Nanobody substitutions against the PqqA binding protein

The nanobody covers a largely helical surface of the PqqA binding protein from Acetobacteraceae, where hydrophobic side chains lie beside acidic residues and neighbouring loops. All structures and outcomes here are computed rather than measured, so real binding may differ.

Target sequence: MSDAPVFVTESSVLAFARGYRLQHDRVRDVWLIQAPEKAFVTEGTAPHILRLVDGERSVGSLIDELARRFSAPREIIASDVLALLSDLTAKGVLRA

Starting binder: EVQLVESGGGLVQAGGSLRLSCVASGITIGDHTLAWYRQPPGNERDWVATIKDEKLLYADSVKGRFTVSRDNAKNTLYLQMNSLEPEDTATYYCWDFLGAIWGQGTLVTVSS

A model of the two together, with the target as the first chain:
């Protein structure tokens, strides 16, 4: 049940865990991770990555889309994306 | 807030060298994936080089001629450009993946 292999791979399909979601604060123009008792501001590339987490696409497909959006070689961003998603999965924000 | 400021561009003859600098604020560059991109006149931005931890990556078109490096004490990313060719003419941009931020660019013109 609380198995957090935290081993996110490109074949993984992730979603926000129960009680967590991504929310746009239009007044501040920032994206928040809404948790059960608080919210966390996301900055930089994190909201771009998290808006692609939908429980349907693989992490590999998510990386492909980001590489296209940033016109970046895929290998450059893949390790950063996998590290972010693994960290959030280990913290229980995302689930496989 | 992350800011990146490029400098060091200019006019140089083919075969010459330039060193570009990108001074960062709002981040500690040693912890980030940083890159150089360039935009030739009338074309899309192209990736040039990336530095992450100990890893250095280069586009095939610049391998052996360009070197990316950083000075953590000055929070500055560098691009050493040697054996410049007219095809290297472009506005060069510094980029921070995690910050999702671009610098304003520095123009390099290589004359034949």
């Amino acid at each position: 049940m609380s198995d957090a292999p935290v081993f996110v791979t490109e074949s993984s399909v992730l979603a926000f865990a129960r009680g967590y979601r991504l929310q746009h604060d239009r007044v501040r123009d920032v994206w928040l991770i809404q948790a059960p008792e608080k919210a966390f501001v996301t900055e930089g590339t994190a909201p771009h990555i998290l808006r692609l987490v939908d429980g349907e696409r693989s992490v590999g497909s998510l990386i492909d889309e980001l590489a296209r959006r940033f016109s970046a070689p895929r290998e450059i961003i893949a390790s950063d994306v996998l590290a972010l998603l693994s960290d959030l999965t280990a913290k229980g924000v995302l689930r496989a | 807030e992350v800011q990146l400021v490029e400098s060091g561009g200019g006019l140089v003859q083919a075969g010459g060298s330039l060193r570009l600098s990108c001074v960062a604020s709002g981040i500690t560059i040693g912890d980030h994936t940083l890159a150089w991109y360039r935009q030739p006149p009338g074309n899309e931005r192209d990736w040039v080089a990336t530095i992450k931890d100990e890893k250095l990556l280069y586009a095939d078109s610049v391998k052996g001629r360009f070197t990316v490096s950083r000075d953590n004490a000055k929070n500055t990313l560098y691009l050493q450009m040697n054996s410049l060719e007219p095809e290297d003419t472009a506005t060069y941009y510094c980029w921070d993946f995690l910050g999702a931020i671009w610098g304003q660019g520095t123009l390099v013109t290589v004359s034949s």

Numbering is sequential along each chain and follows no antibody scheme. At the start, the binder's Thr33 and Lys52 make polar contacts with target Asp80, while its Thr33, Thr50 and Leu57 gather around target Ile76. Its third binding loop, CDR3, lies against target residues including Thr45 and Phe70.

Round 1. Q: Would Phe97Leu be a step backward for this binder? A: Yes, predicted binding worsens. In CDR3, Phe97 rests against target Thr45, Phe70, Ile77, Asp80 and Val81, and its backbone hydrogen-bonds to Thr45. The leucine variant cannot be placed reliably on the target, perhaps because a smaller side chain cannot span this patch. The starting design remains the current lead.

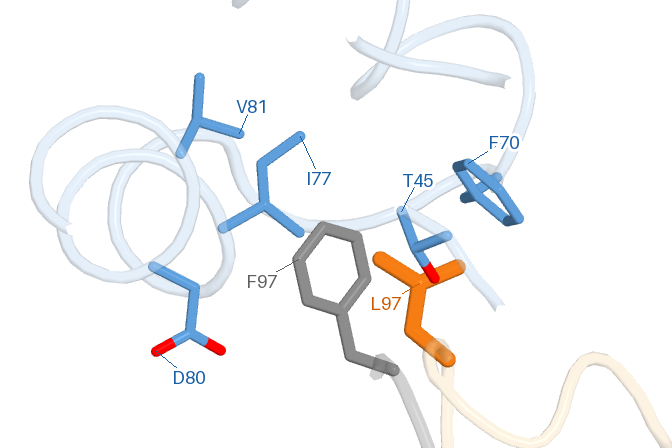
Phe97Leu overlaid on the earlier pose, with the old side chain gray, the new one orange, and target Thr45, Phe70, Ile77, Asp80 and Val81 blue. Here and below, any dashes link polar atoms that lie close in one sampled model; some don't hold up in repeat predictions, and the text doesn't count them.

Round 2. Q: Does Gly99Asn weaken predicted binding? A: Yes, it does. Gly99 in CDR3 only grazes target Gly44 and Thr45, and with asparagine the binder's position becomes uncertain. Such sparse contacts do not explain the decline. Glycine stays.

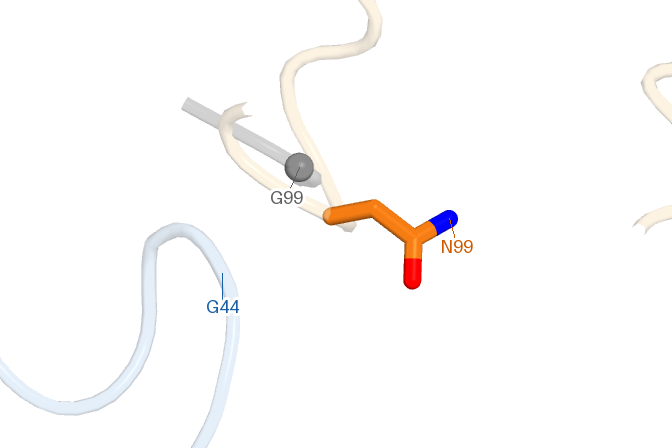
Gly99Asn beside target Gly44.

Round 3. Q: How does predicted affinity change with Gly99Pro? A: It falls. Proline restricts the backbone where glycine leaves it flexible, and no dependable model of the complex emerges. Glycine has little contact with the target to lose, so the cause is unclear. The substitution is dropped.

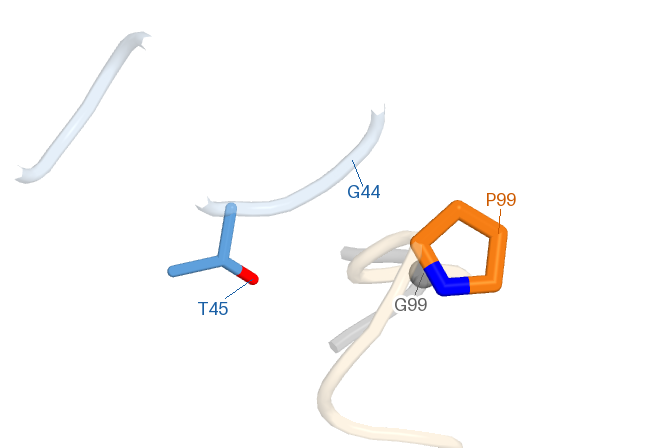
Gly99Pro overlaid on the earlier pose, near target Gly44 and Thr45.

Round 4. Q: Plainly put, does Thr50Arg help or harm predicted binding? A: It harms it. Thr50 in CDR2 sits against target Ile76, while the arginine variant finds no convincing placement. A long, charged side chain is probably hard to accommodate against this hydrophobic residue. The current lead is unchanged.

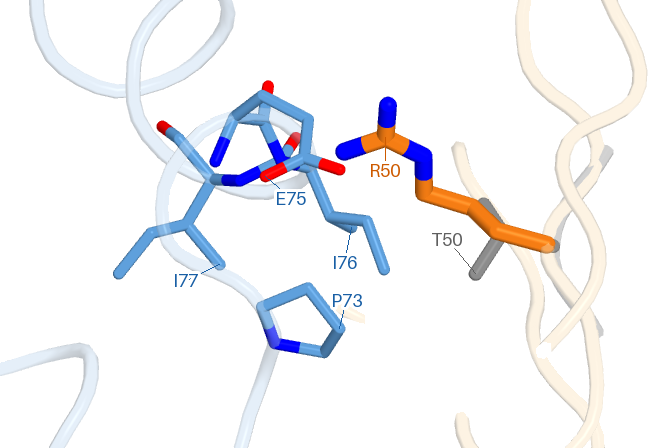
Thr50Arg overlaid on the earlier pose, with target Pro73, Glu75, Ile76 and Ile77.

Round 5. Q: Does Leu98Ile hurt the binder's modelled binding? A: Yes, it hurts. Leu98 in CDR3 hydrogen-bonds through its backbone to target Thr45, and with isoleucine the arrangement of the complex is in doubt. Isoleucine branches closer to the backbone than leucine, which may disturb that bonding geometry. It is not adopted.

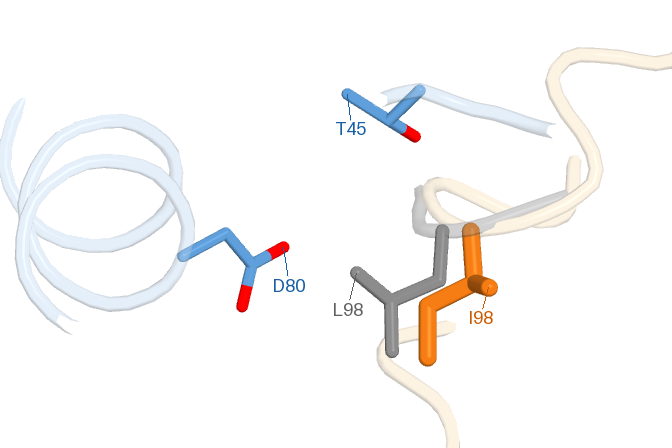
Leu98Ile with target Thr45 and Asp80.

Round 6. Q: What is Thr50Met likely to do to binding? A: Enhance it, according to the prediction. Threonine meets only target Ile76, whereas methionine also reaches Ala72 and Pro73. Binder Leu57 gains contact with target Glu75 as well. Methionine and arginine are both long, so their opposite results suggest that extra reach helps here when it is nonpolar. Thr50Met joins the current lead.

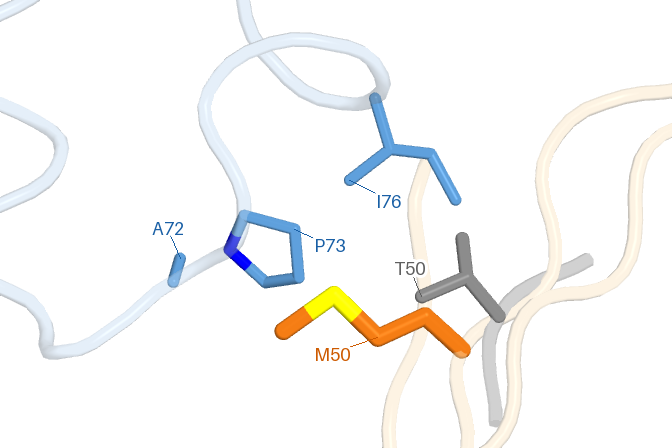
Thr50Met with target Ala72, Pro73 and Ile76.

Round 7. Q: Would Leu98Met be a step backward? A: No, it is a large step forward in predicted binding. In the current lead, Leu98 touches target Asp80 besides bonding to Thr45. Methionine gives up a hydrogen bond to Thr45 but preserves the one between the two backbones, keeps the Asp80 contact, and adds packing against target Thr45 and Ile49. Its flexible, unbranched chain seems to fit this space better than leucine or isoleucine. It is carried forward.

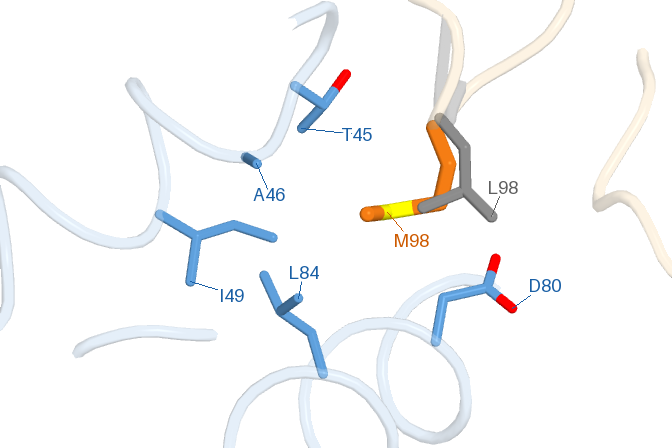
Leu98Met among target Thr45, Ala46, Ile49, Asp80 and Leu84.

Round 8. Q: Does Ala100Asn weaken computed binding? A: No, it strengthens it greatly. Ala100 in CDR3 contacts only target Gly44, while asparagine extends to Thr45 and Phe70 too. No new hydrogen bond appears, so the gain plausibly comes from a modestly larger side chain covering more surface. The current lead now carries Thr50Met/Leu98Met/Ala100Asn.

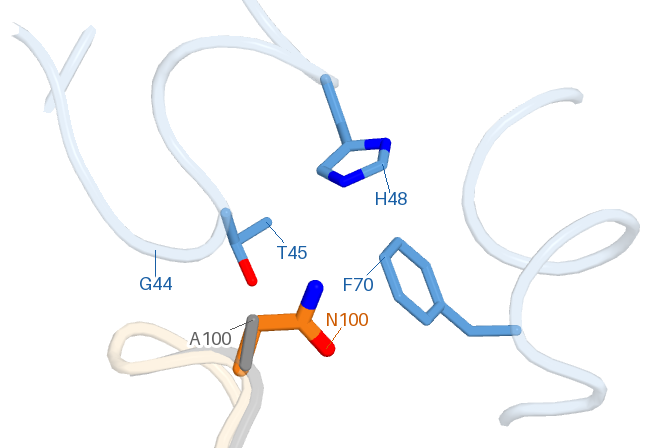
Ala100Asn with target Gly44, Thr45, His48 and Phe70.

Round 9. Q: What change in predicted affinity results from Asn100Arg? A: It falls sharply. Arginine retains the contacts with target Gly44 and Thr45, and both touches and hydrogen-bonds to His48, but it loses Phe70. The new bond apparently cannot make up for that loss, or for the cost of housing a long, charged side chain. Asn100 stays.

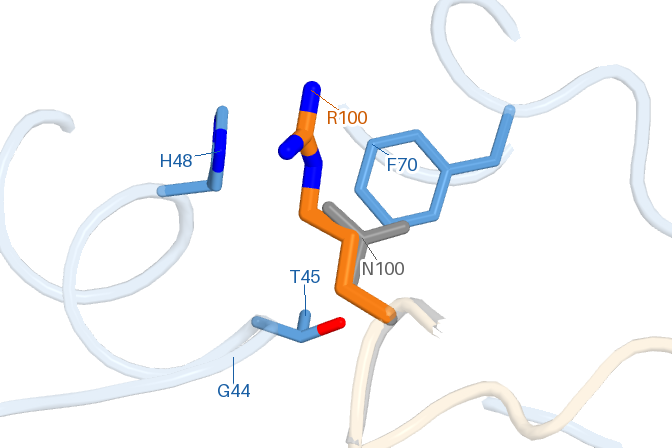
Asn100Arg with target Gly44, Thr45, His48 and Phe70.

Round 10. Q: In plain terms, does Met98Ser help or harm predicted binding? A: It harms it badly. Serine preserves the backbone hydrogen bond with target Thr45 but loses the packing against Thr45, Ile49 and Asp80. Elsewhere, binder Lys52 loses contact with target Ile76, and binder Phe97 with target Val81. This suggests that methionine's side chain both fills space and helps seat other parts of the interface. Met98 is retained.

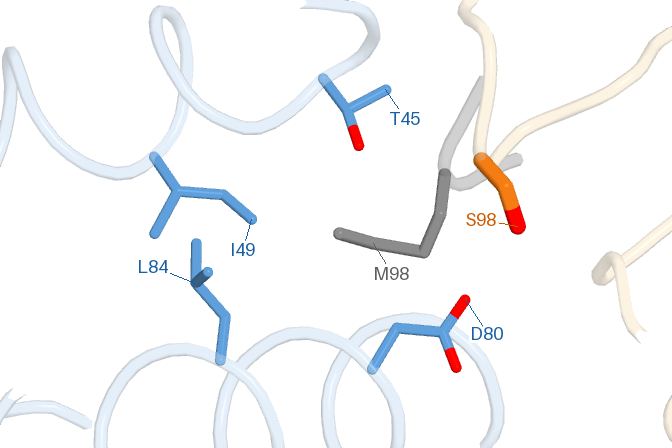
Met98Ser with target Thr45, Ile49, Asp80 and Leu84.

Round 11. Q: Does Lys55Met hurt the binder's predicted binding? A: No, it is essentially unchanged. Lys55 in CDR2 just brushes target Glu75 and Ile76, and methionine settles more closely against Ile76. The added contact may count for little because other binder residues already cover that side chain. The current lead keeps lysine.

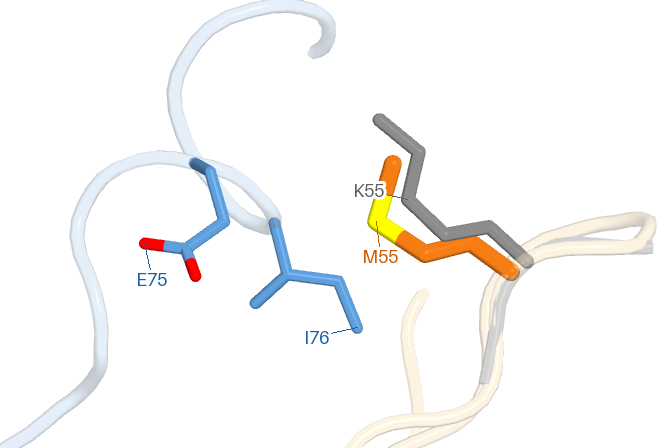
Lys55Met beside target Glu75 and Ile76.

Round 12. Q: What is Phe97Asn likely to do to binding? A: It is predicted to diminish it severely. The ring that contacts target Thr45, Phe70, Ile77, Asp80 and Val81 gives way to a small polar amide, and the model no longer settles on a trustworthy complex. Together with the leucine result, this points to a need for a large, probably aromatic, side chain on this mostly hydrophobic patch. Phe97 stays.

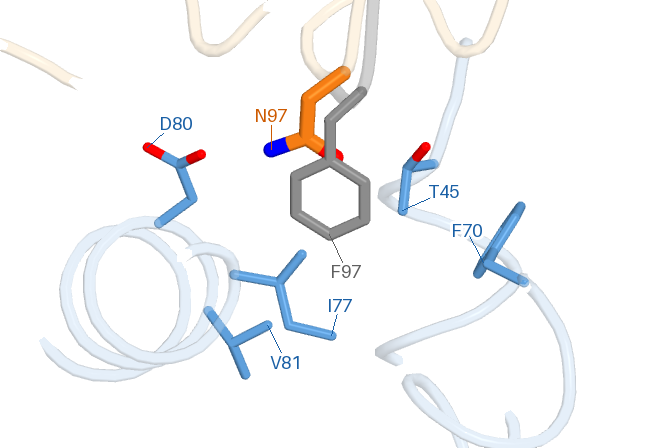
Phe97Asn overlaid on the earlier pose, with target Thr45, Phe70, Ile77, Asp80 and Val81.

Round 13. Q: Would Gly99Arg be a step backward? A: No, for predicted binding it is more like standing still. Arginine, like glycine, only skims target Gly44 and Thr45. Its bulk and charge presumably remain outside the interface, where they add little and obstruct little. It is not carried forward.

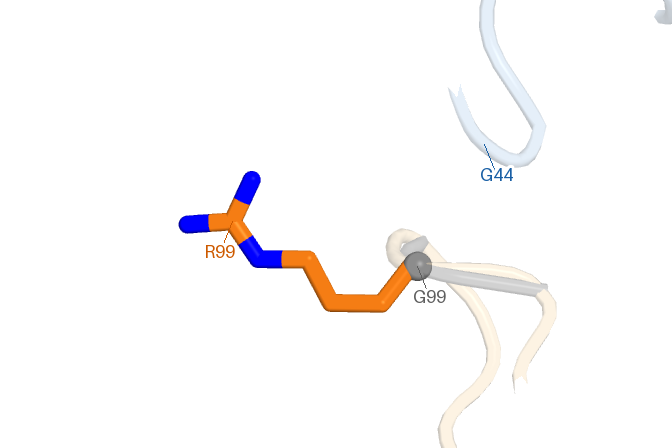
Gly99Arg beside target Gly44.

Round 14. Q: Does Lys52Tyr weaken modelled binding? A: Yes, by a wide margin. Lys52 in CDR2 lies along target Ile76 and forms a salt bridge with Asp80. Tyrosine does neither and leans on target Ser79 instead. Binder Met50 also parts from target Ala72, and binder Met98 stops packing against target Thr45. Losing the charge pair probably matters, and the bulky ring may shift the binder too. Lys52 is kept.

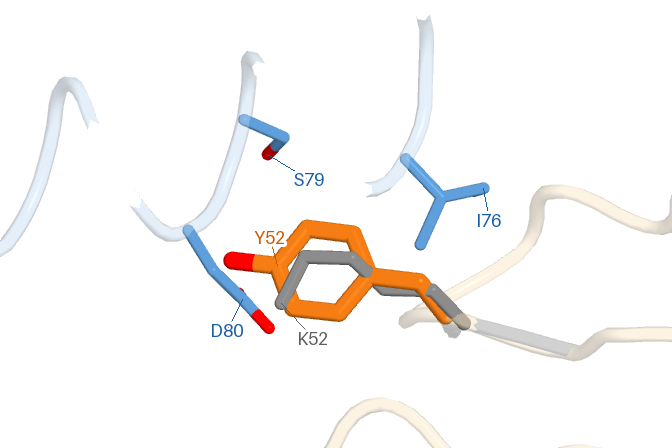
Lys52Tyr with target Ile76, Ser79 and Asp80.

Round 15. Q: How does predicted affinity change when Gly99Pro is made in the current lead? A: It holds steady. Proline has the same faint contact with target Gly44 and Thr45 as glycine. This substitution sets the starting design back in round 3, so the improved interface may now tolerate a change that the original could not. Glycine remains.

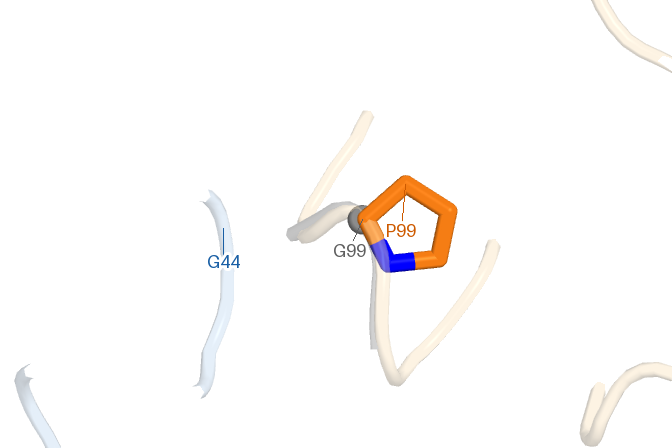
Gly99Pro beside target Gly44.

Round 16. Q: Plainly, does Gly99Asn help or harm the current lead's predicted binding? A: Neither, really. Asparagine hardly engages target Gly44 and Thr45, just like glycine. The contrast with round 2 again suggests that the effect of a substitution depends on the design that receives it. The current lead stands.

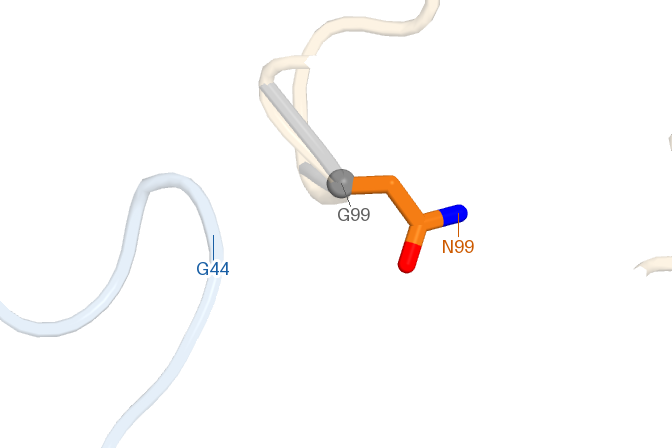
Gly99Asn next to target Gly44.

Round 17. Q: Does Thr33Arg hurt the binder's predicted binding? A: Yes, it hurts a great deal. Thr33 in CDR1 touches target Ile76 and hydrogen-bonds to Asp80. Arginine leaves Ile76 to lie against Asp80 in a salt bridge, and binder Lys52 gains a hydrogen bond to target Ser79. However, binder Met50, Phe97 and Met98 lose their packing against target Ala72, Val81 and Thr45, respectively. The larger residue seems to gain polar contacts at the expense of the wider fit. Thr33 stays.

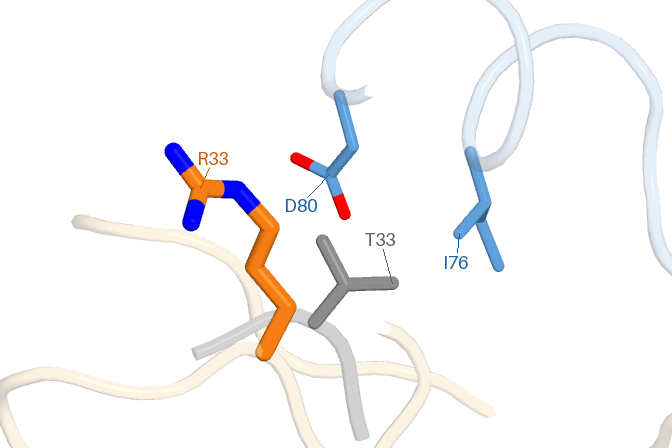
Thr33Arg with target Ile76 and Asp80.

The best design overall is Thr50Met/Leu98Met/Ala100Asn. Its interface is modelled with confidence, and it is predicted to bind far better than the starting nanobody.

Final binder: EVQLVESGGGLVQAGGSLRLSCVASGITIGDHTLAWYRQPPGNERDWVAMIKDEKLLYADSVKGRFTVSRDNAKNTLYLQMNSLEPEDTATYYCWDFMGNIWGQGTLVTVSS

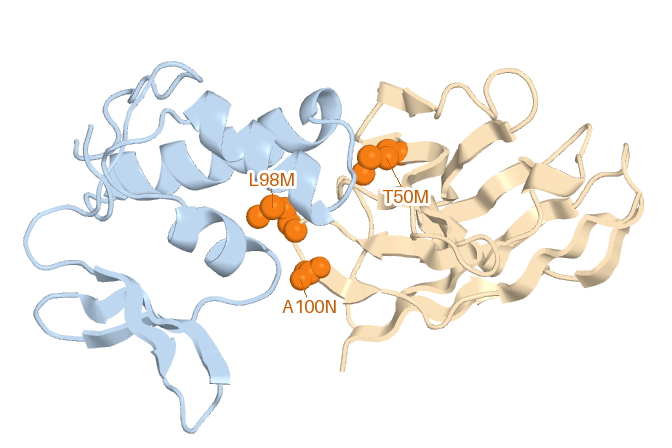
The final complex, with the target pale blue, the binder pale orange, and the side chains that differ from the start as orange spheres.

Against this target, the predictions favor a closely fitted CDR3. Binder position 97 does best with phenylalanine spread across target Phe70, Ile77 and Val81. Position 98 favors an unbranched, nonpolar methionine that reaches target Ile49 while its backbone pairs with Thr45. Position 100 favors a medium-sized asparagine that touches target Phe70.

Elsewhere, they favor methionine at binder position 50 to cover target Ala72, Pro73 and Ile76, with a small hydrogen-bonding threonine at 33 and a positive lysine at 52 facing target Asp80. The binder's Tyr37, Trp47, Leu57 and Trp95 complete the modelled interface along the target stretch from Phe70 to Ile76, though no round tests them.

The predictions argue against smaller side chains at binder position 97, serine or isoleucine at 98, tyrosine at 52, and arginine at 33, 50 or 100. The substitutions tried at 55 and 99 offer no gain, and asparagine or proline at 99 is tolerated only in the improved design. Overall, they favor broader packing that preserves the polar contacts with target Asp80 and the backbone pairing with target Thr45, over new hydrogen bonds or salt bridges that cost existing packing.